# Substitutions in a minibinder against a Bacteroidales DUF2693 protein

Target, a DUF2693 domain-containing protein from Bacteroidales: MTENYLVRILTDELTSFTDLPFWQIQTKVCDAVHRAMRQTDGLDEFINALQNRIVRFSYKKTDGSVREAIGTMKPSVLSTLSAKMQSGQKRRSTGCIVYFDLEREDWRCFRPENFLSIL

Starting binder, 65 residues forming two helices joined by a loop: METEEEKRKREEYIHALVARALQNLKDLFREILESSGQDTEEIFEKLVESTREFRLRELRKRFSQ

Predicted complex (target, then binder):
């Protein structure tokens, strides 16, 4: 329901600005929405995985390079950290995915749009 | 009902899901608009914002109770 409605809204918006055939526009929008929703599903799975286990994953850093990281937000793992390390999370800005990086032994974050995959 | 902190965290989660979907759609919107051969920056921005508003409304409904 949600995907079909979004496809219709976006297709209607685009048909007023192009001479492309309606069915070509609809096909491109449909493909775009399906791809976006599947990658959103991957992000949702990743955020859930972080809460439940140690995760190996990749994301794009602000300089454009790819980081492969091992990290977690699992409470039972975080509770084993020193109080100083646990308090470090509170200094992270909002709008980012925050995780404890087991290789760096520190908190790191990245923006959701830069998530690549669970490895 | 829910605390201010719980509400803030739920909003952050919703915005994270929307941000990821928008990033993926931006490249495809650009591809569609470029195939039309027109200068479409304003249309692109409108498409991005309409999608953002729609997804925020739909996800807020999903997480409202």
């Amino acid at each position: 329901m949600t995907e079909n409605y979004l496809v219709r809204i976006l297709t209607d918006e685009l048909t007023s600005f192009t001479d492309l055939p309606f069915w070509q526009i609809q096909t491109k929008v449909c493909d775009a929405v399906h791809r976006a929703m599947r990658q959103t599903d991957g992000l949702d799975e990743f955020i859930n995985a972080l809460q439940n286990r140690i995760v190996r994953f990749s994301y794009k850093k602000t300089d454009g390079s790819v980081r492969e990281a091992i990290g977690t937000m699992k409470p039972s793992v975080l509770s084993t950290l020193s109080a100083k390390m646990q308090s470090g999370q509170k200094r992270r800005s909002t709008g980012c995915i925050v995780y404890f990086d087991l290789e760096r032994e520190d908190w790191r974050c990245f923006r959701p749009e830069n998530f690549l995959s669970i490895l | 009902m829910e605390t201010e902190e719980e509400k803030r965290k739920r909003e952050e989660y919703i915005h994270a899901l929307v941000a990821r979907a928008l990033q993926n759609l931006k490249d495809l919107f650009r591809e569609i608009l470029e195939s039309s051969g027109q200068d479409t920056e304003e249309i692109f921005e409108k498409l991005v914002e309409s999608t953002r508003e729609f997804r925020l409304r739909e996800l807020r409904k999903r997480f409202s109770q």

The site on the target was mostly helical. It ran from Leu6, Leu10, Leu14 and Phe17 past Ala32 and Ala36 to Leu43, Ile97 and Pro112, and included the charged Glu13, Lys28 and Asp44. All structures were predicted, and all changes in binding were computed from them rather than measured.

## Trial 1: R20Q/L33V/I43W

R20Q/L33V/I43W ranked worse than the starting design, which was retained. Neither binder could be placed reliably on the target, so no contacts explained the difference.

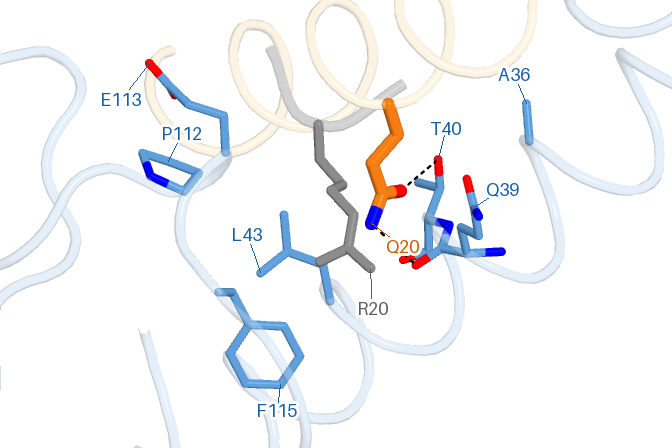
R20Q near target Gln39, Leu43 and Glu113, with the old side chain gray, the new one orange and target residues blue. Only one of the repeated predictions is pictured each time, with dashes for its possible hydrogen bonds; the text follows the consensus of the predictions, so the two can differ.

## Trial 2: Q38K/I43F/R55F

Q38K/I43F/R55F made predicted binding far stronger and became the best design so far. The binder now had a defined position. On its second helix, Phe43 lay against target Glu13 and Phe17, and Phe55 against target Leu6 and Met37, while its loop residue Lys38 brushed target Ser16 and Phe17. The new rings plausibly covered nonpolar surface, though no substitution was tested alone.

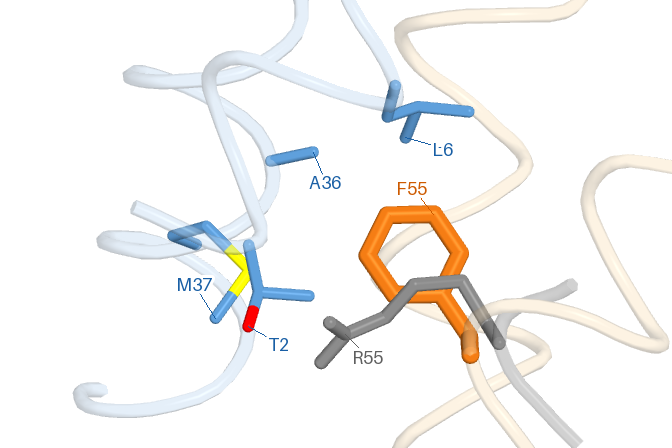
R55F beside target Leu6, Ala36 and Met37.

## Trial 3: Y13W/E31N/I32L

Y13W/E31N/I32L ranked about level with the best design so far and was not kept. On the binder's first helix, Trp13 lacked tyrosine's hydrogen bond to target Asp44 but reached target Cys96 and Ile97. Binder Asn31 lost the salt bridge to target Lys28, and binder Leu32 only grazed target Leu14. The binder shifted, and new packing elsewhere may have compensated.

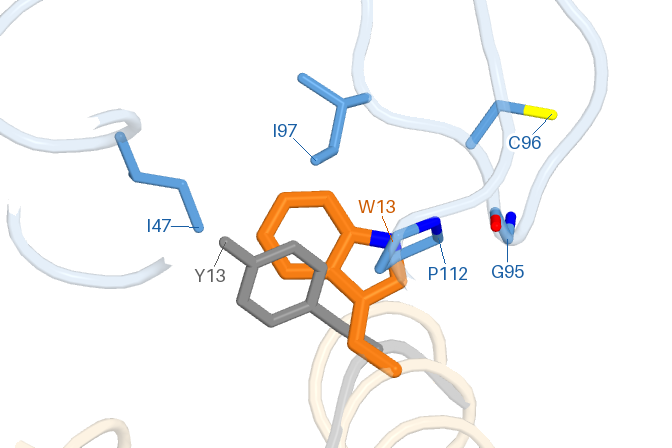
Y13W near target Ile47, Cys96 and Ile97, with the old binder overlaid on the new pose.

## Trial 4: A19H/F29W/F54L

A19H/F29W/F54L came out far behind in the prediction, with no dependable placement. Previously, binder Ala19 had touched target Glu113, binder Phe29 target Leu10 and Leu14, and binder Phe54 target Thr2 and Leu6. Enlarging one ring and removing the other may have spoiled the fit along this target helix.

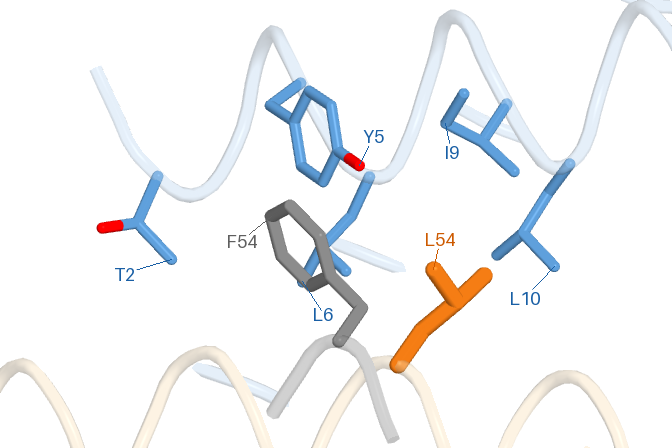
F54L beside target Thr2, Tyr5 and Leu6.

## Trial 5: L25Y/L28V/L47W

L25Y/L28V/L47W gave a much poorer predicted binder whose position was uncertain. The binder's leucines had covered target Ala32 and Val33 (from position 25), Lys28 and Val29 (from 28), and Glu13 and Leu14 (from 47). Bulky rings may have crowded these surfaces, while valine reaches less far and favors helices less.

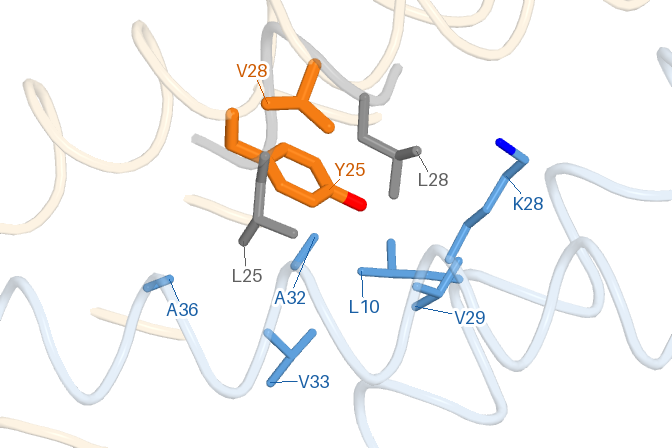
L25Y/L28V overlaid on the earlier pose, near target Val29, Ala32 and Val33.

## Trial 6: A16L

A16L ranked far better and was carried forward. On the binder's first helix, alanine had reached only target Pro112, whereas leucine also met target Leu43 and Ile97. The larger side chain probably filled a hydrophobic hollow while still suiting the helix. Elsewhere, binder Gln23 gained contact with target Glu113.

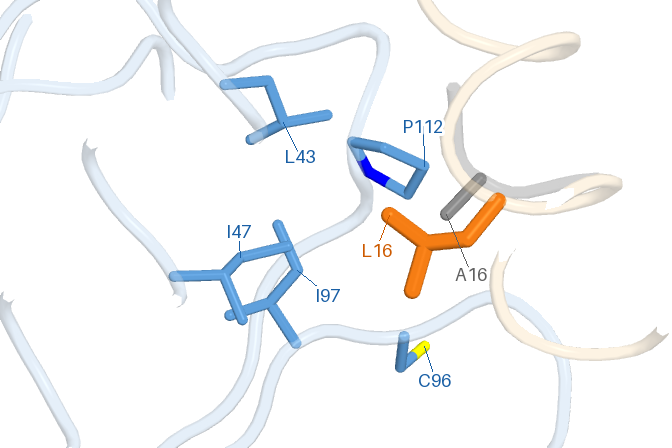
A16L among target Leu43, Ile97 and Pro112.

## Trial 7: R20I/T40D/F43S

R20I/T40D/F43S weakened predicted binding. Binder Ile20 could not repeat arginine's hydrogen bond to the target Glu113 backbone, and binder Asp40 and Ser43 both let go of target Phe17, whose ring such small polar groups would cover poorly. The binder also shifted, separating its Tyr13 from target Asp44. Any of these losses could have contributed.

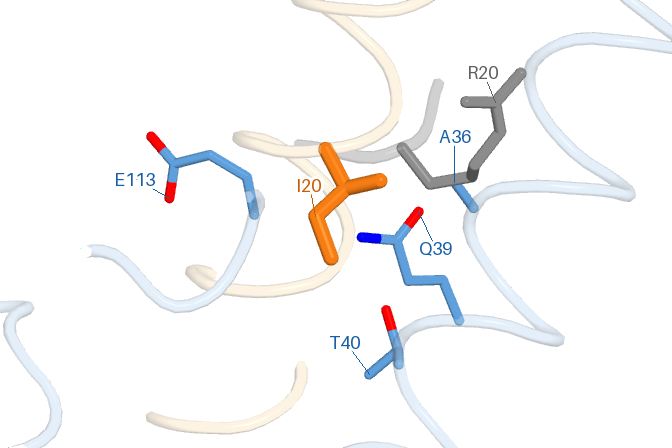
R20I near target Ala36, Gln39 and Glu113, with the old binder overlaid on the new pose.

## Trial 8: R20L/A21Y/L59H

R20L/A21Y/L59H was predicted to be very harmful. Binder Leu20 kept some packing but lost the hydrogen bond to target Glu113, and binder His59 left target Thr40. Binder Tyr21 pressed against target Ala36, which alanine had only skimmed, and its bulk may have caused the accompanying shift in pose.

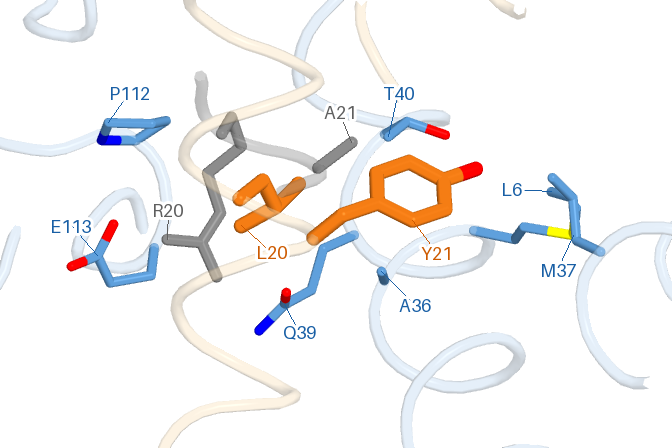
R20L/A21Y beside target Ala36, Gln39, Thr40 and Glu113.

## Trial 9: L16Y

L16Y ranked far worse. The tyrosine gave up leucine's contacts with target Leu43, Ile97 and Pro112 and only grazed target Phe115 and Leu116. Binder Tyr13 and Leu17 lost packing too. The hollow apparently could not house a large ring with a polar tip.

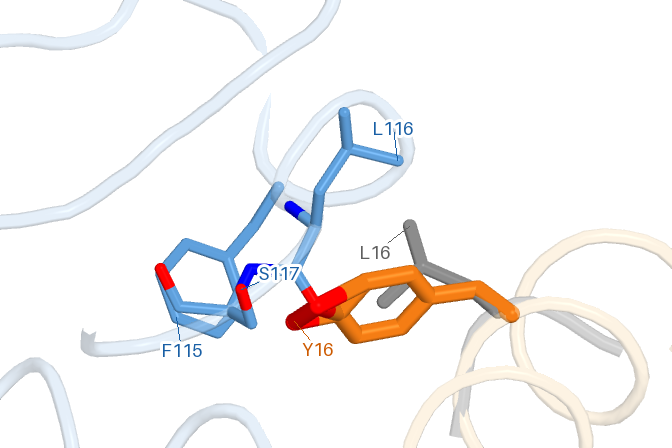
L16Y near target Phe115 and Leu116, with the old binder overlaid on the new pose.

## Trial 10: A19M/L33K/E58K

A19M/L33K/E58K came out behind in the prediction. Binder Met19 reached target Gly95 and Pro112, but binder Lys33 lost leucine's packing against target Leu14 and Phe17. Binder Lys58 traded a hydrogen bond to target Thr2 for contact with target Met37. Putting a charge beside the hydrophobic patch was one plausible cost.

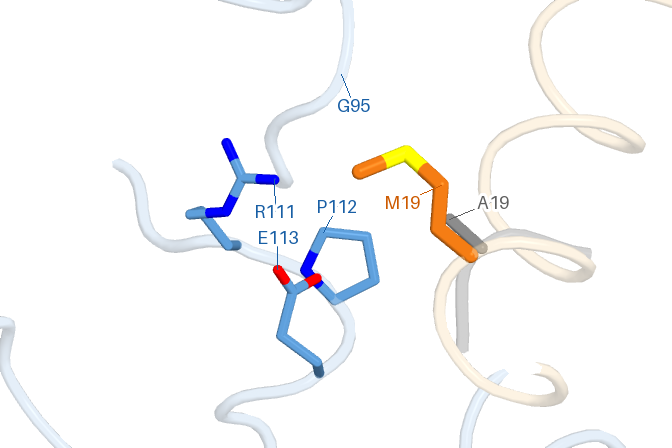
A19M beside target Gly95, Pro112 and Glu113.

## Trial 11: L17E/R20Y/F43Y

With L17E/R20Y/F43Y, predicted binding was far weaker and no reliable pose emerged. Binder Leu17 had rested on target Thr40, Leu43 and Asp44, so glutamate there risked burial beside a like charge. The variant also removed the binder's hydrogen-bonding Arg20 and added a hydroxyl to the ring that had faced target Phe17.

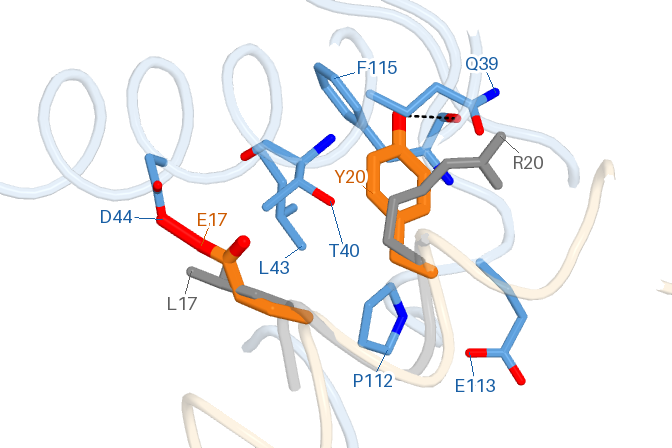
L17E/R20Y near target Leu43, Asp44 and Glu113.

## Trial 12: L17G/L25A/L33V

L17G/L25A/L33V was a far poorer predicted binder and could not be placed with confidence. The substitutions shortened leucines that had met target Leu43, Val33 and Phe17, respectively. This probably stripped packing from much of the binder's first helix, which glycine may also have destabilized.

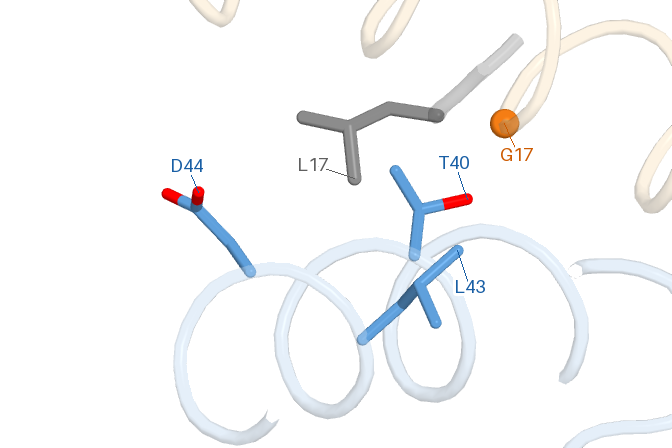
L17G beside target Thr40, Leu43 and Asp44.

## Trial 13: A19N/S35M/F63R

A19N/S35M/F63R ranked far worse. Binder Asn19 lost touch with target Glu113, while binder Met35 gained target Leu20. Binder Arg63 formed a salt bridge to target Asp44, but the one from binder Arg62 disappeared. These exchanges did not clearly account for so large a drop.

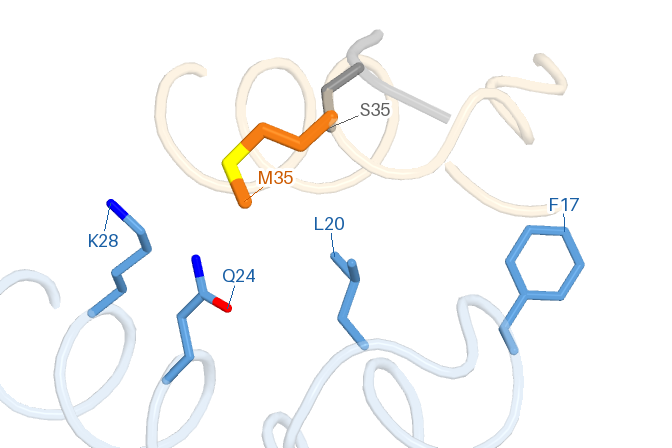
S35M near target Phe17 and Leu20.

## Trial 14: L25M

L25M was predicted to be harmless, but brought no clear gain and was not kept. Methionine lay against target Ala32 and Val33 just as leucine had, suggesting that a flexible hydrophobic side chain of similar size served equally well.

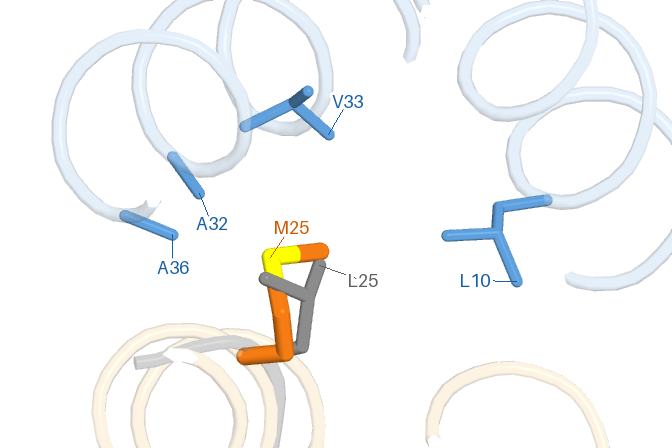
L25M beside target Ala32 and Val33.

## Trial 15: L25M/S50I/T51S

L25M/S50I/T51S came out ahead in the prediction and became the best design so far. On the binder's second helix, Ile50 reached target Ile9 and Leu10, where serine had made no lasting contact. Binder Ser51 only skimmed the target, much like threonine. Since L25M alone had been neutral, the added hydrophobic packing at position 50 was the likeliest explanation, although S50I was not isolated.

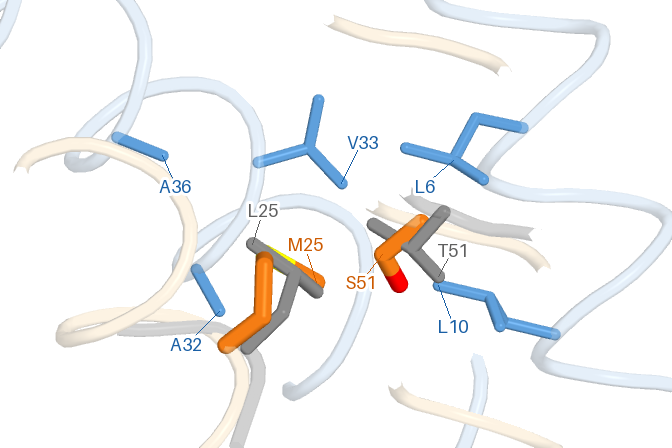
L25M/T51S near target Leu6, Leu10, Ala32 and Val33.

## Trial 16: L16I

L16I left predicted binding about the same, and leucine stayed. Isoleucine retained target Pro112 but not target Leu43 or Ile97. Alanine had shown that same contact and ranked far below leucine, so contacts alone did not explain the tie. Aliphatic bulk may have mattered more than the exact partners.

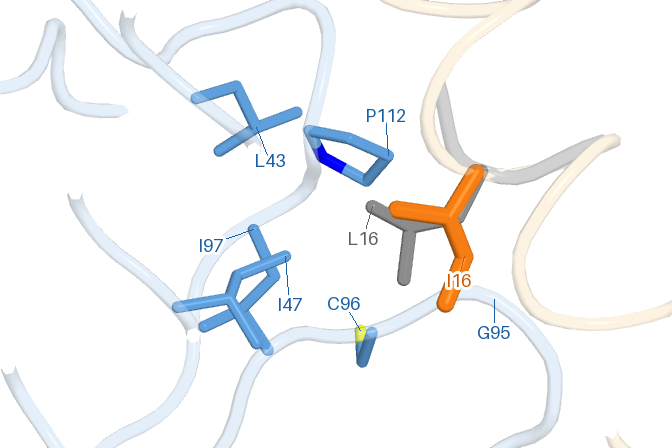
L16I among target Leu43, Ile97 and Pro112.

## Trial 17: L16V/F29W/F43G

L16V/F29W/F43G fell far behind in the prediction. Binder Val16 reached only target Pro112, while binder Trp29 kept target Leu10 and Leu14 and added Val29. Binder Gly43 lost nearly all the ring's contact with target Glu13, Leu14 and Phe17, a likely cost that could not be separated from the other substitutions.

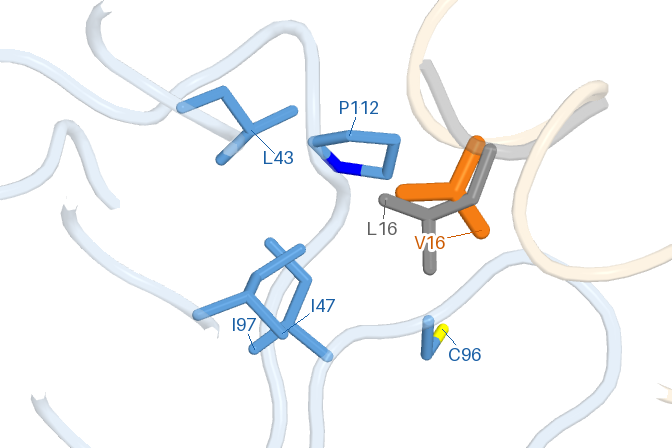
L16V near target Leu43, Ile97 and Pro112.

## Trial 18: L16P/T40N/E58L

L16P/T40N/E58L made predicted binding much weaker. Binder Pro16 left the hollow and merely brushed target Gly95. Lacking a backbone amide hydrogen, proline may also have distorted the helix. Binder Asn40 stayed on target Phe17, and binder position 58 switched from target Thr2 to Met37.

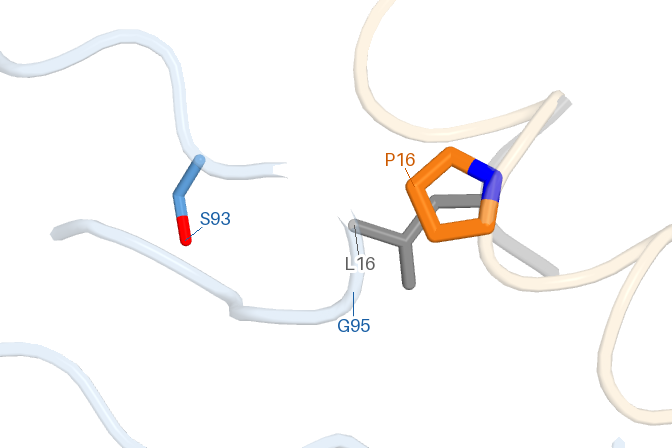
L16P near target Ser93 and Gly95, with the old binder overlaid on the new pose.

## Trial 19: S51F

S51F ranked far worse. The ring met target Leu6 more fully than serine had, but binder Phe55 lost that same residue and binder Phe29 lost target Leu14. Bulk here probably disturbed packing that was worth more than the new contact.

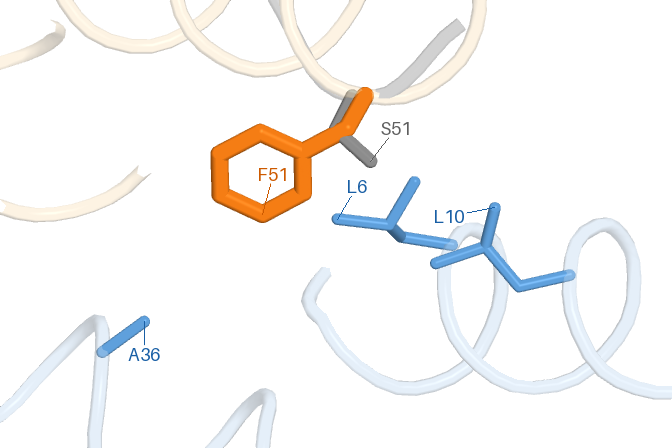
S51F beside target Leu6, Leu10 and Ala36.

## Final design: A16L/L25M/Q38K/I43F/S50I/T51S/R55F

The design from trial 15 was the best overall, ranking far above the start with a confidently predicted interface.

Final sequence: METEEEKRKREEYIHLLVARALQNMKDLFREILESSGKDTEEFFEKLVEISREFFLRELRKRFSQ

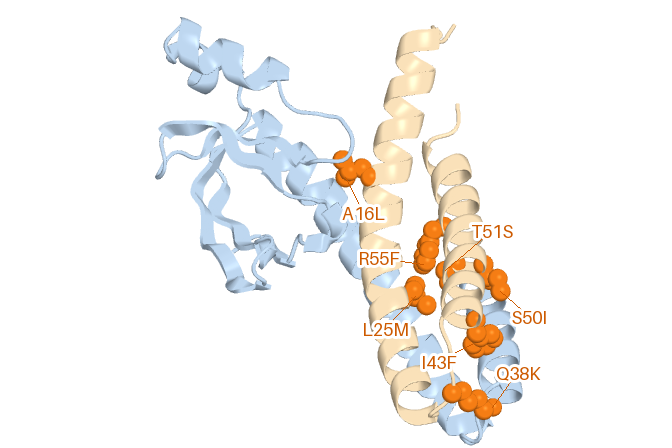
The final complex, with the target pale blue, the binder pale orange and side chains that differ from the start as orange spheres.

## What this target wants from a binder

The predictions favored a hydrophobic face spanning both binder helices. The clearest preference was for leucine or isoleucine at binder position 16, near target Pro112. Binder Leu17, Leu28, Phe29, Leu33 and leucine or methionine at 25 continued this face. On the second helix, binder Phe43 and Leu47 covered the area around target Leu14, while binder Ile50, Phe54 and Phe55 covered that around target Leu6 and Leu10. Most of these preferences were inferred from grouped substitutions.

The favored design bordered this face with polar contacts. Binder Tyr13 hydrogen-bonded to target Asp44, and binder Arg20 and Lys38 to the target backbone. Binder Glu31, Lys46 and Arg62 met opposite charges on target Lys28, Glu13 and the Asp41 and Asp44 pair, respectively.

The predictions disfavored tyrosine at binder position 16 and phenylalanine at 51, each tested alone. Less directly, they argued against replacing binder Arg20, shrinking or charging the hydrophobic face, and placing glycine or proline within the helices.